An antibody Fv against a Bacteroidales response regulatory domain

This site asks a binder to handle charge and grease together. On the target, a response regulatory domain-containing protein from Bacteroidales, a largely helical surface sets exposed leucines beside lysines, arginines and acidic residues. An antibody has to cover the nonpolar patch while finding partners for the charges it takes out of water. All structures and binding outcomes here come from computation, not measurement.

Target: MEPEKRPIILIAEDDESNYLLLFALLKRDYQIIHAHDGIEAIQLFKNFPPDAILMDIKMPHMDGLTAMQTIREIDHDIPIIVVSAYAYEQDKQTAYSCGCNAYIMKPVDAKKLTSTISLLLSIKEHHISIH

Starting design: VH: QVQLQESGAGLVKPSETLSLTCGVAGGSIRRGWWSWIRQPPGKGLEWIGEIDDSGSTLYNPSLKSRVTISVDTSKSQFSLKLSSVTAADTAVYYCARGGTGSGLSYAFLYWGQGTLVTVSS VL: DIQMTQSPSILSASVGDRVTITCRASQSGVGGPAWYQQKPGKAPTLVIYDADTLASGVPSRFSGTESGTEFTLTISSLQPDDFATYYCQQLFVILITFGQGTKLEIK

Folding the sequences together gives this model.
């Protein structure tokens, strides 16, 4: 049975074309909140807590690594997926050390993104219901 | 099972406004995006636009200037208004919704039976 | 302008034939394409989604492929119930576009 409301995904992405691509992929299964930089991502996270976050690294005013570290000081468990143009293993390891749960390269593979979100949300719900 | 049913006047005069309502049963109107699709007699399918429960809309650019889609969550309905109609707007009008989950949500799994609207003097 | 072009427009075939319907997009879309079957006086019904995944209840004689902007629907052994009009559909960011249709009729 479908839940009455869709899970909420916060997308932190400054590029409108990249955002519209992610929005088109996800809007039918998720409610979407859009942050245009890391500062807005933190503000929206605090005011409208999402179920998961898609975080671009390169953004104006505050980058995604800094935003993710700040969010982790508040919420250790929320799923954070980094979406990045950078392909090097060092960038990926840096993102994991800053607290992401998954790393997805641009251009985004639709099946990989949606399956990753579904898996991470399933793990979160499992941990919540264990008690 | 989501069930969709179109209703509205089947005859509309040129230059007037076509108005249709889709009733939603067997699922929550607060879940997903709800579309209008039309098919002129003997021709193909044309997506008109879609709406979610917050009232956010997306329209086919070719029709955008004449289209308004609205939603009433308390009645479990969404509606289409198409202004300034001509004979070219004569078509079967369907309401439709995607399925749930990756891939299936981009496809129209649920369709109403369709309602013919004729634009004629 | 974003377009989906199906070929052929009309396909005449016999029961037991293998048939292929092709759809070409003018540019890359989001996610995989869908295919619909429509019989006269009825709403379309979903056959294939995400390029190659069968919708629930659809016989395994139906299959789909995607290569770049070219998509195919194949029926491996045509049955009487398969004579219908077929439409492809793709999502182009926010725009949803259908092909013009292929009428599959008995030879």
């Amino acid at each position: 049975m479908e839940p009455e409301k869709r899970p909420i995904i916060l997308i932190a992405e400054d590029d409108e074309s990249n955002y519209l691509l992610l929005f088109a992929l996800l809007k039918r299964d998720y409610q979407i909140i859009h942050a245009h930089d890391g500062i807005e991502a933190i503000q929206l996270f605090k005011n409208f807590p999402p179920d998961a976050i898609l975080m671009d690294i390169k953004m104006p005013h505050m980058d995604g690594l800094t935003a993710m570290q700040t969010i982790r000081e508040i919420d250790h468990d929320i799923p954070i997926i980094v979406v990045s143009a950078y392909a090097y293993e060092q960038d990926k390891q840096t993102a994991y050390s800053c607290g992401c749960n998954a790393y997805i390269m641009k251009p985004v593979d639709a099946k990989k993104l949606t399956s990753t979100i579904s898996l991470l949300l399933s793990i979160k719900e499992h941990h919540i219901s264990i008690h | 099972q989501v069930q969709l049913q179109e209703s509205g006047a089947g005859l509309v005069k040129p230059s007037e406004t076509l108005s249709l309502t889709c009733g939603v049963a067997g699922g929550s109107i607060r879940r997903g995006w709800w579309s209008w699709i039309r098919q002129p007699p003997g021709k193909g399918l044309e997506w008109i636009g879609e709406i979610d429960d917050s009232g956010s809309t997306l329209y086919n650019p070719s029709l955008k200037s004449r289209v308004t889609i609205s939603v009433d969550t308390s009645k479990s309905q969404f509606s289409l208004k198409l202004s300034s109609v001509t004979a070219a707007d004569t078509a079967v009008y369907y309401c439709a919704r995607g399925g749930t989950g990756s891939g299936l949500s981009y496809a129209f799994l649920y369709w109403g039976q369709g309602t013919l609207v004729t634009v004629s003097s | 302008d974003i377009q989906m072009t199906q070929s052929p427009s009309i396909l005449s075939a016999s029961v037991g034939d293998r048939v292929t319907i092709t759809c070409r997009a003018s540019q890359s879309g989001v996610g995989g394409p869908a295919w619909y079957q429509q019989k006269p006086g009825k709403a379309p019904t979903l056959v294939i989604y995400d390029a190659d995944t069968l919708a629930s209840g659809v016989p395994s004689r139906f299959s789909g492929t995607e290569s770049g902007t070219e998509f195919t629907l194949t029926i491996s052994s045509l049955q009487p119930d398969d004579f219908a009009t077929y439409y492809c559909q793709q999502l182009f960011v926010i725009l949803i576009t259908f092909g013009q249709g292929t009428k599959l009729e008995i030879k």

Numbering is sequential along each chain, with no antibody scheme. Binder residues carry VH or VL, and all others belong to the target. Each trial is made on the current lead and compared with it, beginning with the starting design.

In the first trial, VH R97N with VL V93W is predicted to diminish affinity sharply. In the lead, VH R97 of CDR-H3 forms a salt bridge with E2, and VL V93 of CDR-L3 rests against L20. The variant cannot be placed reliably on the target. Lost charge or an oversized indole could be responsible, and the pair does not separate them.

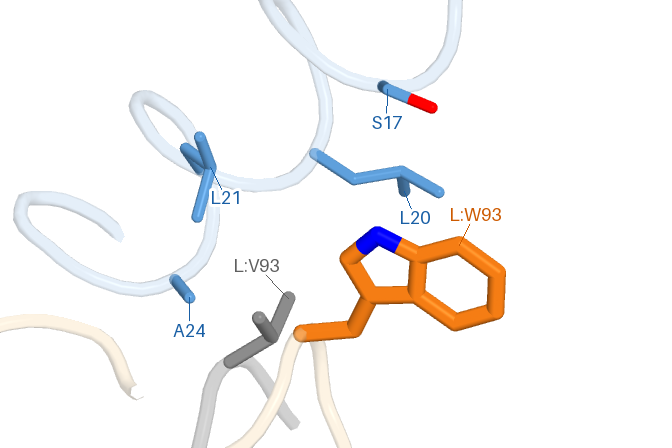
VL V93W beside target S17, L20, L21 and A24, with the old side chain gray, the new one orange and target residues blue. Here and below, any dashes link polar atoms that lie close in one sampled model; the text goes by what most predictions agree on, which may be fewer bonds.

Under VH R30N, modelled binding is worse. This CDR-H1 arginine pairs with E4, and a short, neutral asparagine cannot supply that attraction. That may be the cost, though the variant's pose is uncertain.

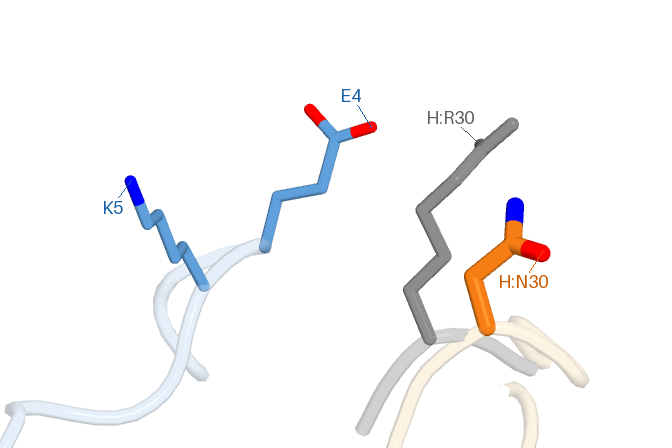
VH R30N with target E4 and K5.

With VH E50R and VL L91T installed, the Fv is expected to be a far inferior binder. VH E50 of CDR-H2 bridges to K27 and R28, while VL L91 only grazes A24 and R28. No dependable pose emerges. An arginine facing these basic residues suggests repulsion, although the threonine may contribute too.

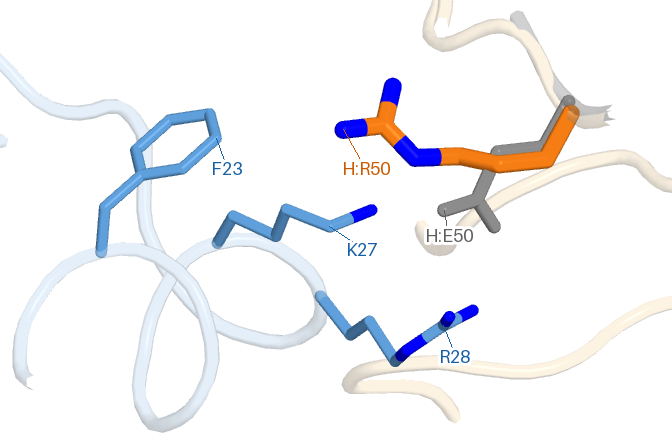
VH E50R, laid onto the earlier design's pose, with target F23, K27 and R28.

VH S28Y seems, in the model, to weaken binding greatly. The small CDR-H1 serine lies against E4, and a phenol ring may be hard to accommodate there. Without a trustworthy pose, the contacts do not explain so large a drop.

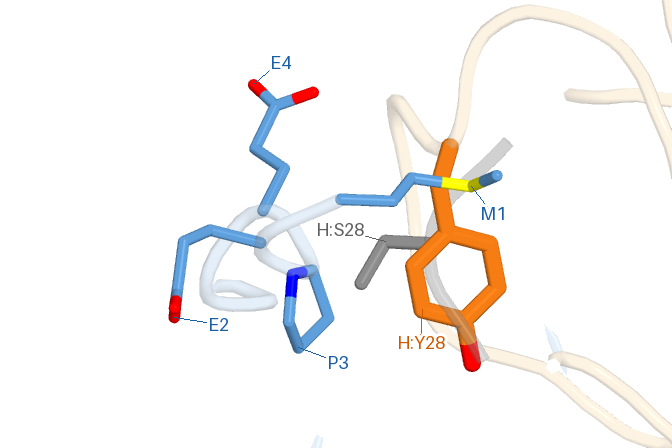
VH S28Y with target M1, E2, P3 and E4.

Under VH W33E and VH R97H, predicted binding is far worse. The tryptophan lies along K27 and R28 and hydrogen bonds to the K27 backbone, while the arginine pairs with E2. The new contacts are unresolved. Glutamate suits the local charge but cannot replace an indole's broad face or its donor, and histidine is mostly neutral, so either mutation could hurt.

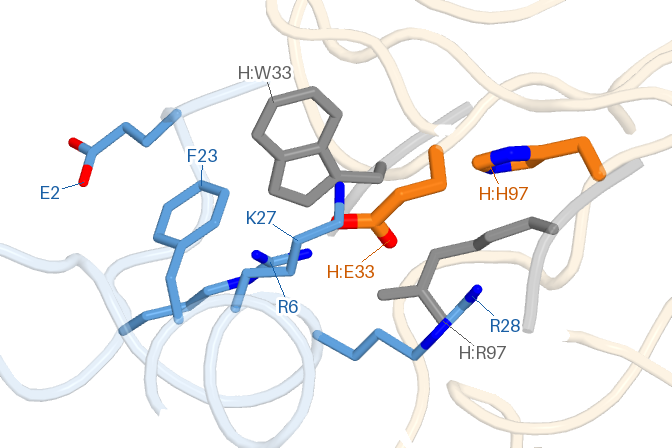
VH W33E and VH R97H with target E2, R6, F23, K27 and R28.

With VH D53T, the Fv is computed to be an inferior binder. The CDR-H2 aspartate forms a salt bridge with R6, which threonine cannot do. The variant has no settled pose, so an effect on the loop's shape is also possible.

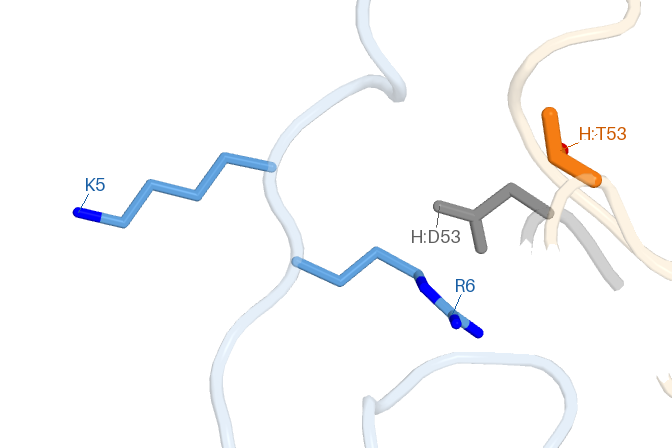
VH D53T with target K5 and R6.

Combining VH D53T with VH G101P is predicted to reduce affinity severely. The backbone of VH G101 hydrogen bonds to D29, and proline both restricts the backbone and lacks an amide hydrogen. The placement is again doubtful, but the drop exceeds that of VH D53T alone, suggesting that proline adds its own penalty.

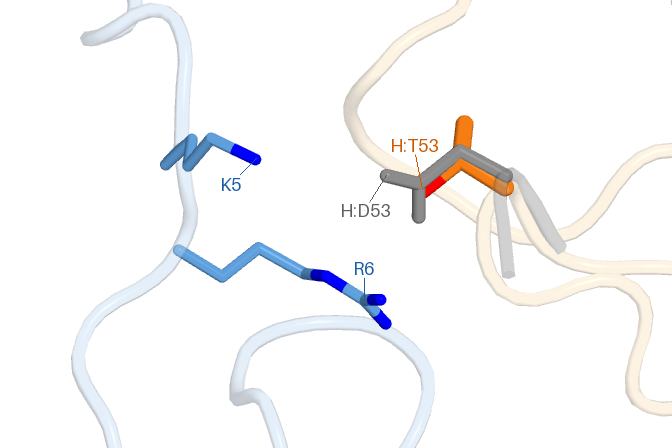
VH D53T in the double variant, laid onto the earlier design's pose, with target K5 and R6.

Under VH R31I and VH S105H, computed binding is much worse. VH R31 lies against E2 and P3 and pairs with the E2 carboxylate, while VH S105 hydrogen bonds to D29. Branched isoleucine might fit CDR-H1 poorly, or histidine might crowd D29. There is no reliable structure to decide between them.

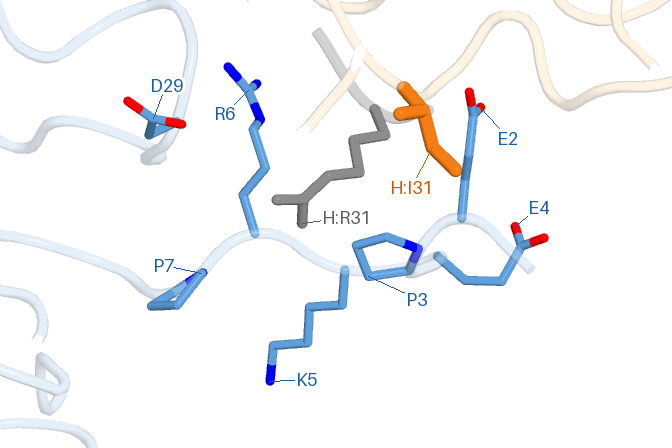
VH R31I with target E2 through P7 and D29.

With VL V30Y in place, the Fv is expected to bind less well. This CDR-L1 valine nestles against L21 and L25. The tyrosine's position is uncertain, but I would infer that these leucines prefer a compact aliphatic partner to a long ring with a polar tip.

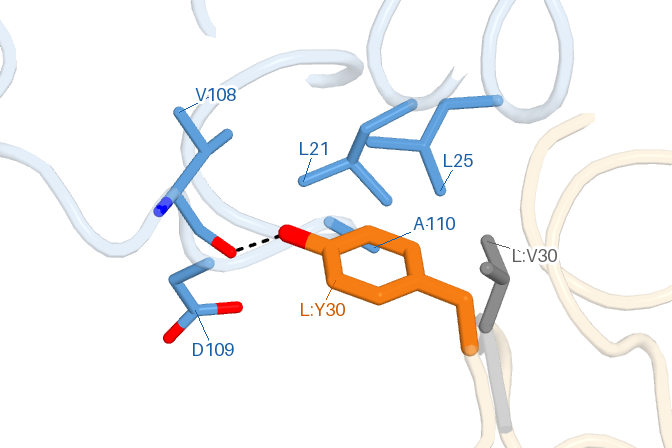
VL V30Y with target L21, L25, V108, D109 and A110.

VH R31G with VH Y106L is predicted to enhance affinity. The glycine gives up the arginine's hold on E2 and P3 and only brushes E4 and R6. The leucine still packs against L25, without the tyrosine's hydrogen bond to that residue's backbone. Elsewhere, VH S28 and VH R30 let go of E4, and VH D53 loses R6, so those contacts appear dispensable in this setting. Such losses do not explain a gain. Glycine may let CDR-H1 relax, or leucine may suit the nonpolar patch better. Both mutations carry forward into the current lead.

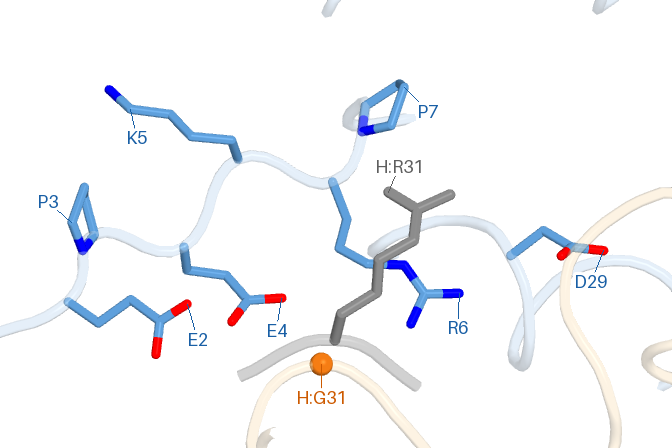
VH R31G with target E2 through P7 and D29.

Under VH L58D and VH S102P, modelled binding is better. At VH 58, simple packing against K27 becomes a salt bridge, adding an acid to the basic patch that VH E50 engages. At VH 102, a hydrogen bond to T114 gives way to packing by the proline ring, which may also steady CDR-H3. Either could account for the gain, and the current lead takes both.

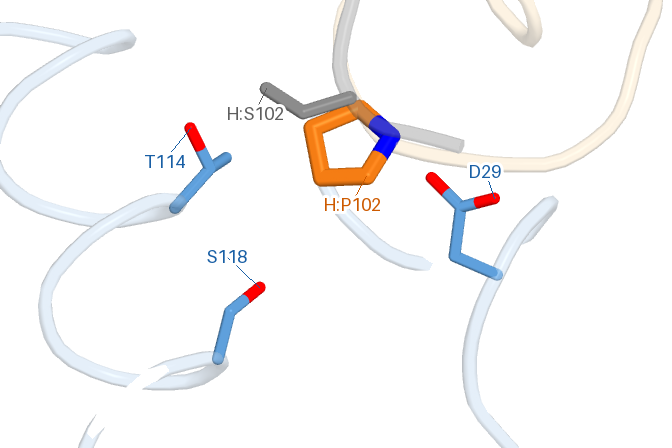
VH S102P with target D29, T114 and S118.

With VL I96W installed, the Fv is expected to be a roughly equivalent binder. The CDR-L3 isoleucine scarcely reaches R28, whereas tryptophan lies against it. Perhaps the cost of fitting the ring offsets the added contact. The mutation is not kept.

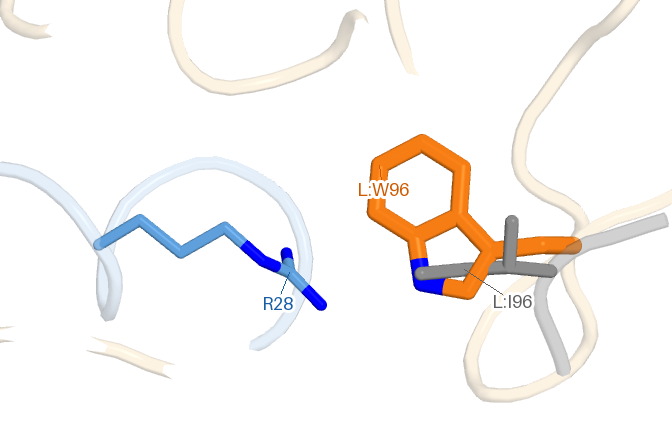
VL I96W with target R28.

VH G32H seems to raise the computed affinity. Glycine makes only glancing contact with R6, while histidine packs against E2. The ring plausibly restores some contact with the target's N-terminal stretch, where VH R31 used to lie. This variant becomes the current lead.

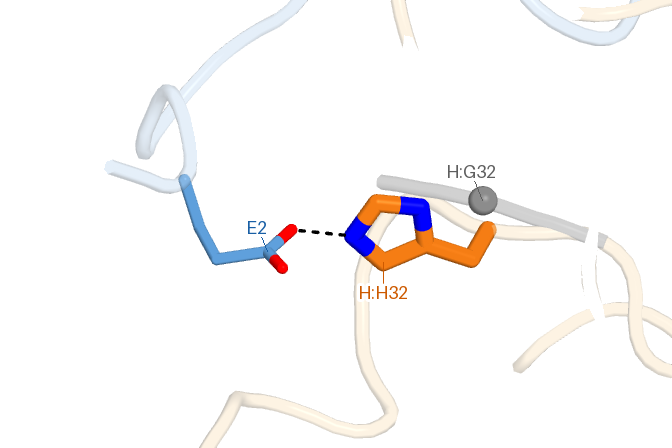
VH G32H with target E2.

Under VL D50L, predicted binding is worse. In the current lead, this CDR-L2 aspartate both packs against K111 and forms a salt bridge with it. Leucine keeps only the packing. VH L106 regains contact with L25, and VL V30 with L21, but the charge pair appears to be worth more. The aspartate stays.

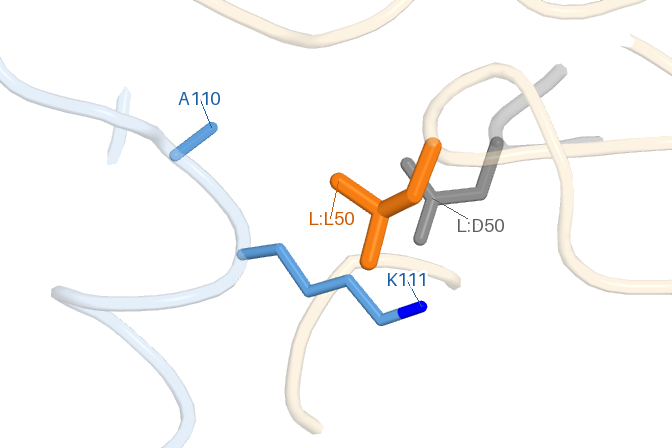
VL D50L with target A110 and K111.

With VH S105Y and VL D50R, the Fv is expected to be a much poorer binder. The serine's hydrogen bond to D29 and the aspartate's salt bridge to K111 are both at stake, and the variant finds no convincing pose. Tyrosine may be too large beside D29, and arginine probably repels K111. Neither is kept.

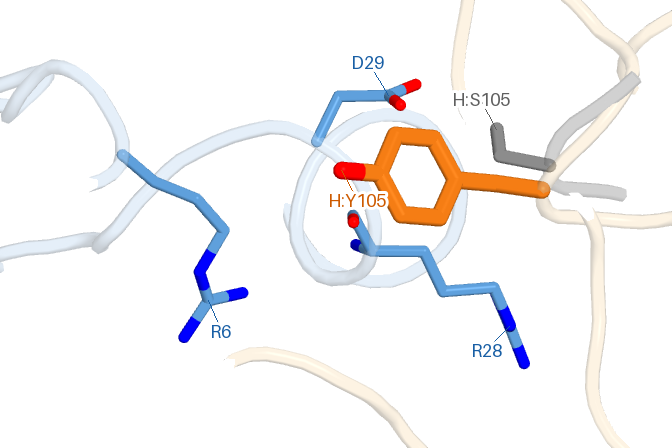
VH S105Y, laid onto the earlier design's pose, with target R6, R28 and D29.

The best design of the series carries VH R31G, VH G32H, VH L58D, VH S102P and VH Y106L, with VL unchanged. It is predicted to bind far better than the start, and its interface is modelled with confidence.

Final design: VH: QVQLQESGAGLVKPSETLSLTCGVAGGSIRGHWWSWIRQPPGKGLEWIGEIDDSGSTDYNPSLKSRVTISVDTSKSQFSLKLSSVTAADTAVYYCARGGTGPGLSLAFLYWGQGTLVTVSS VL: DIQMTQSPSILSASVGDRVTITCRASQSGVGGPAWYQQKPGKAPTLVIYDADTLASGVPSRFSGTESGTEFTLTISSLQPDDFATYYCQQLFVILITFGQGTKLEIK

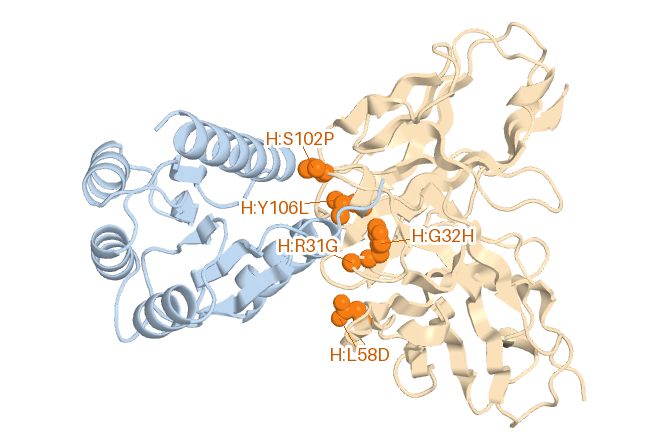
The whole final complex, with the target pale blue, the binder pale orange and side chains that differ from the start as orange spheres.

The predictions favor a binder that meets the target's helical basic residues with acids: VH E50 at K27 and R28, VH D58 at K27, and VL D50 and VL D52 at K111. Alongside these, the indole of VH W33 covers K27 and R28 and bonds to the K27 backbone. In CDR-H3 they favor small residues bonding to D29, namely VH G101 and VH S105, with a proline at VH 102 against T114. The nonpolar patch takes modest aliphatic side chains, with VL V30 on L25, VL L91 on A24 and VL V93 on L20. Near the N-terminus, histidine at VH 32 suits E2, while glycine at VH 31 is supported only together with leucine at VH 106.

The predictions disfavor removing the charge at VL 50, placing tyrosine at VH 28 or VL 30 and, in the starting design at least, neutralizing VH R30 or VH D53. Paired mutations also caution against arginine opposite the target's basic residues, losing VH W33 or VH R97, proline at VH 101, and rings at VH 105 or VL 93. Added contact alone does not ensure better predicted binding, and matching charge and size appears to be the safer guide.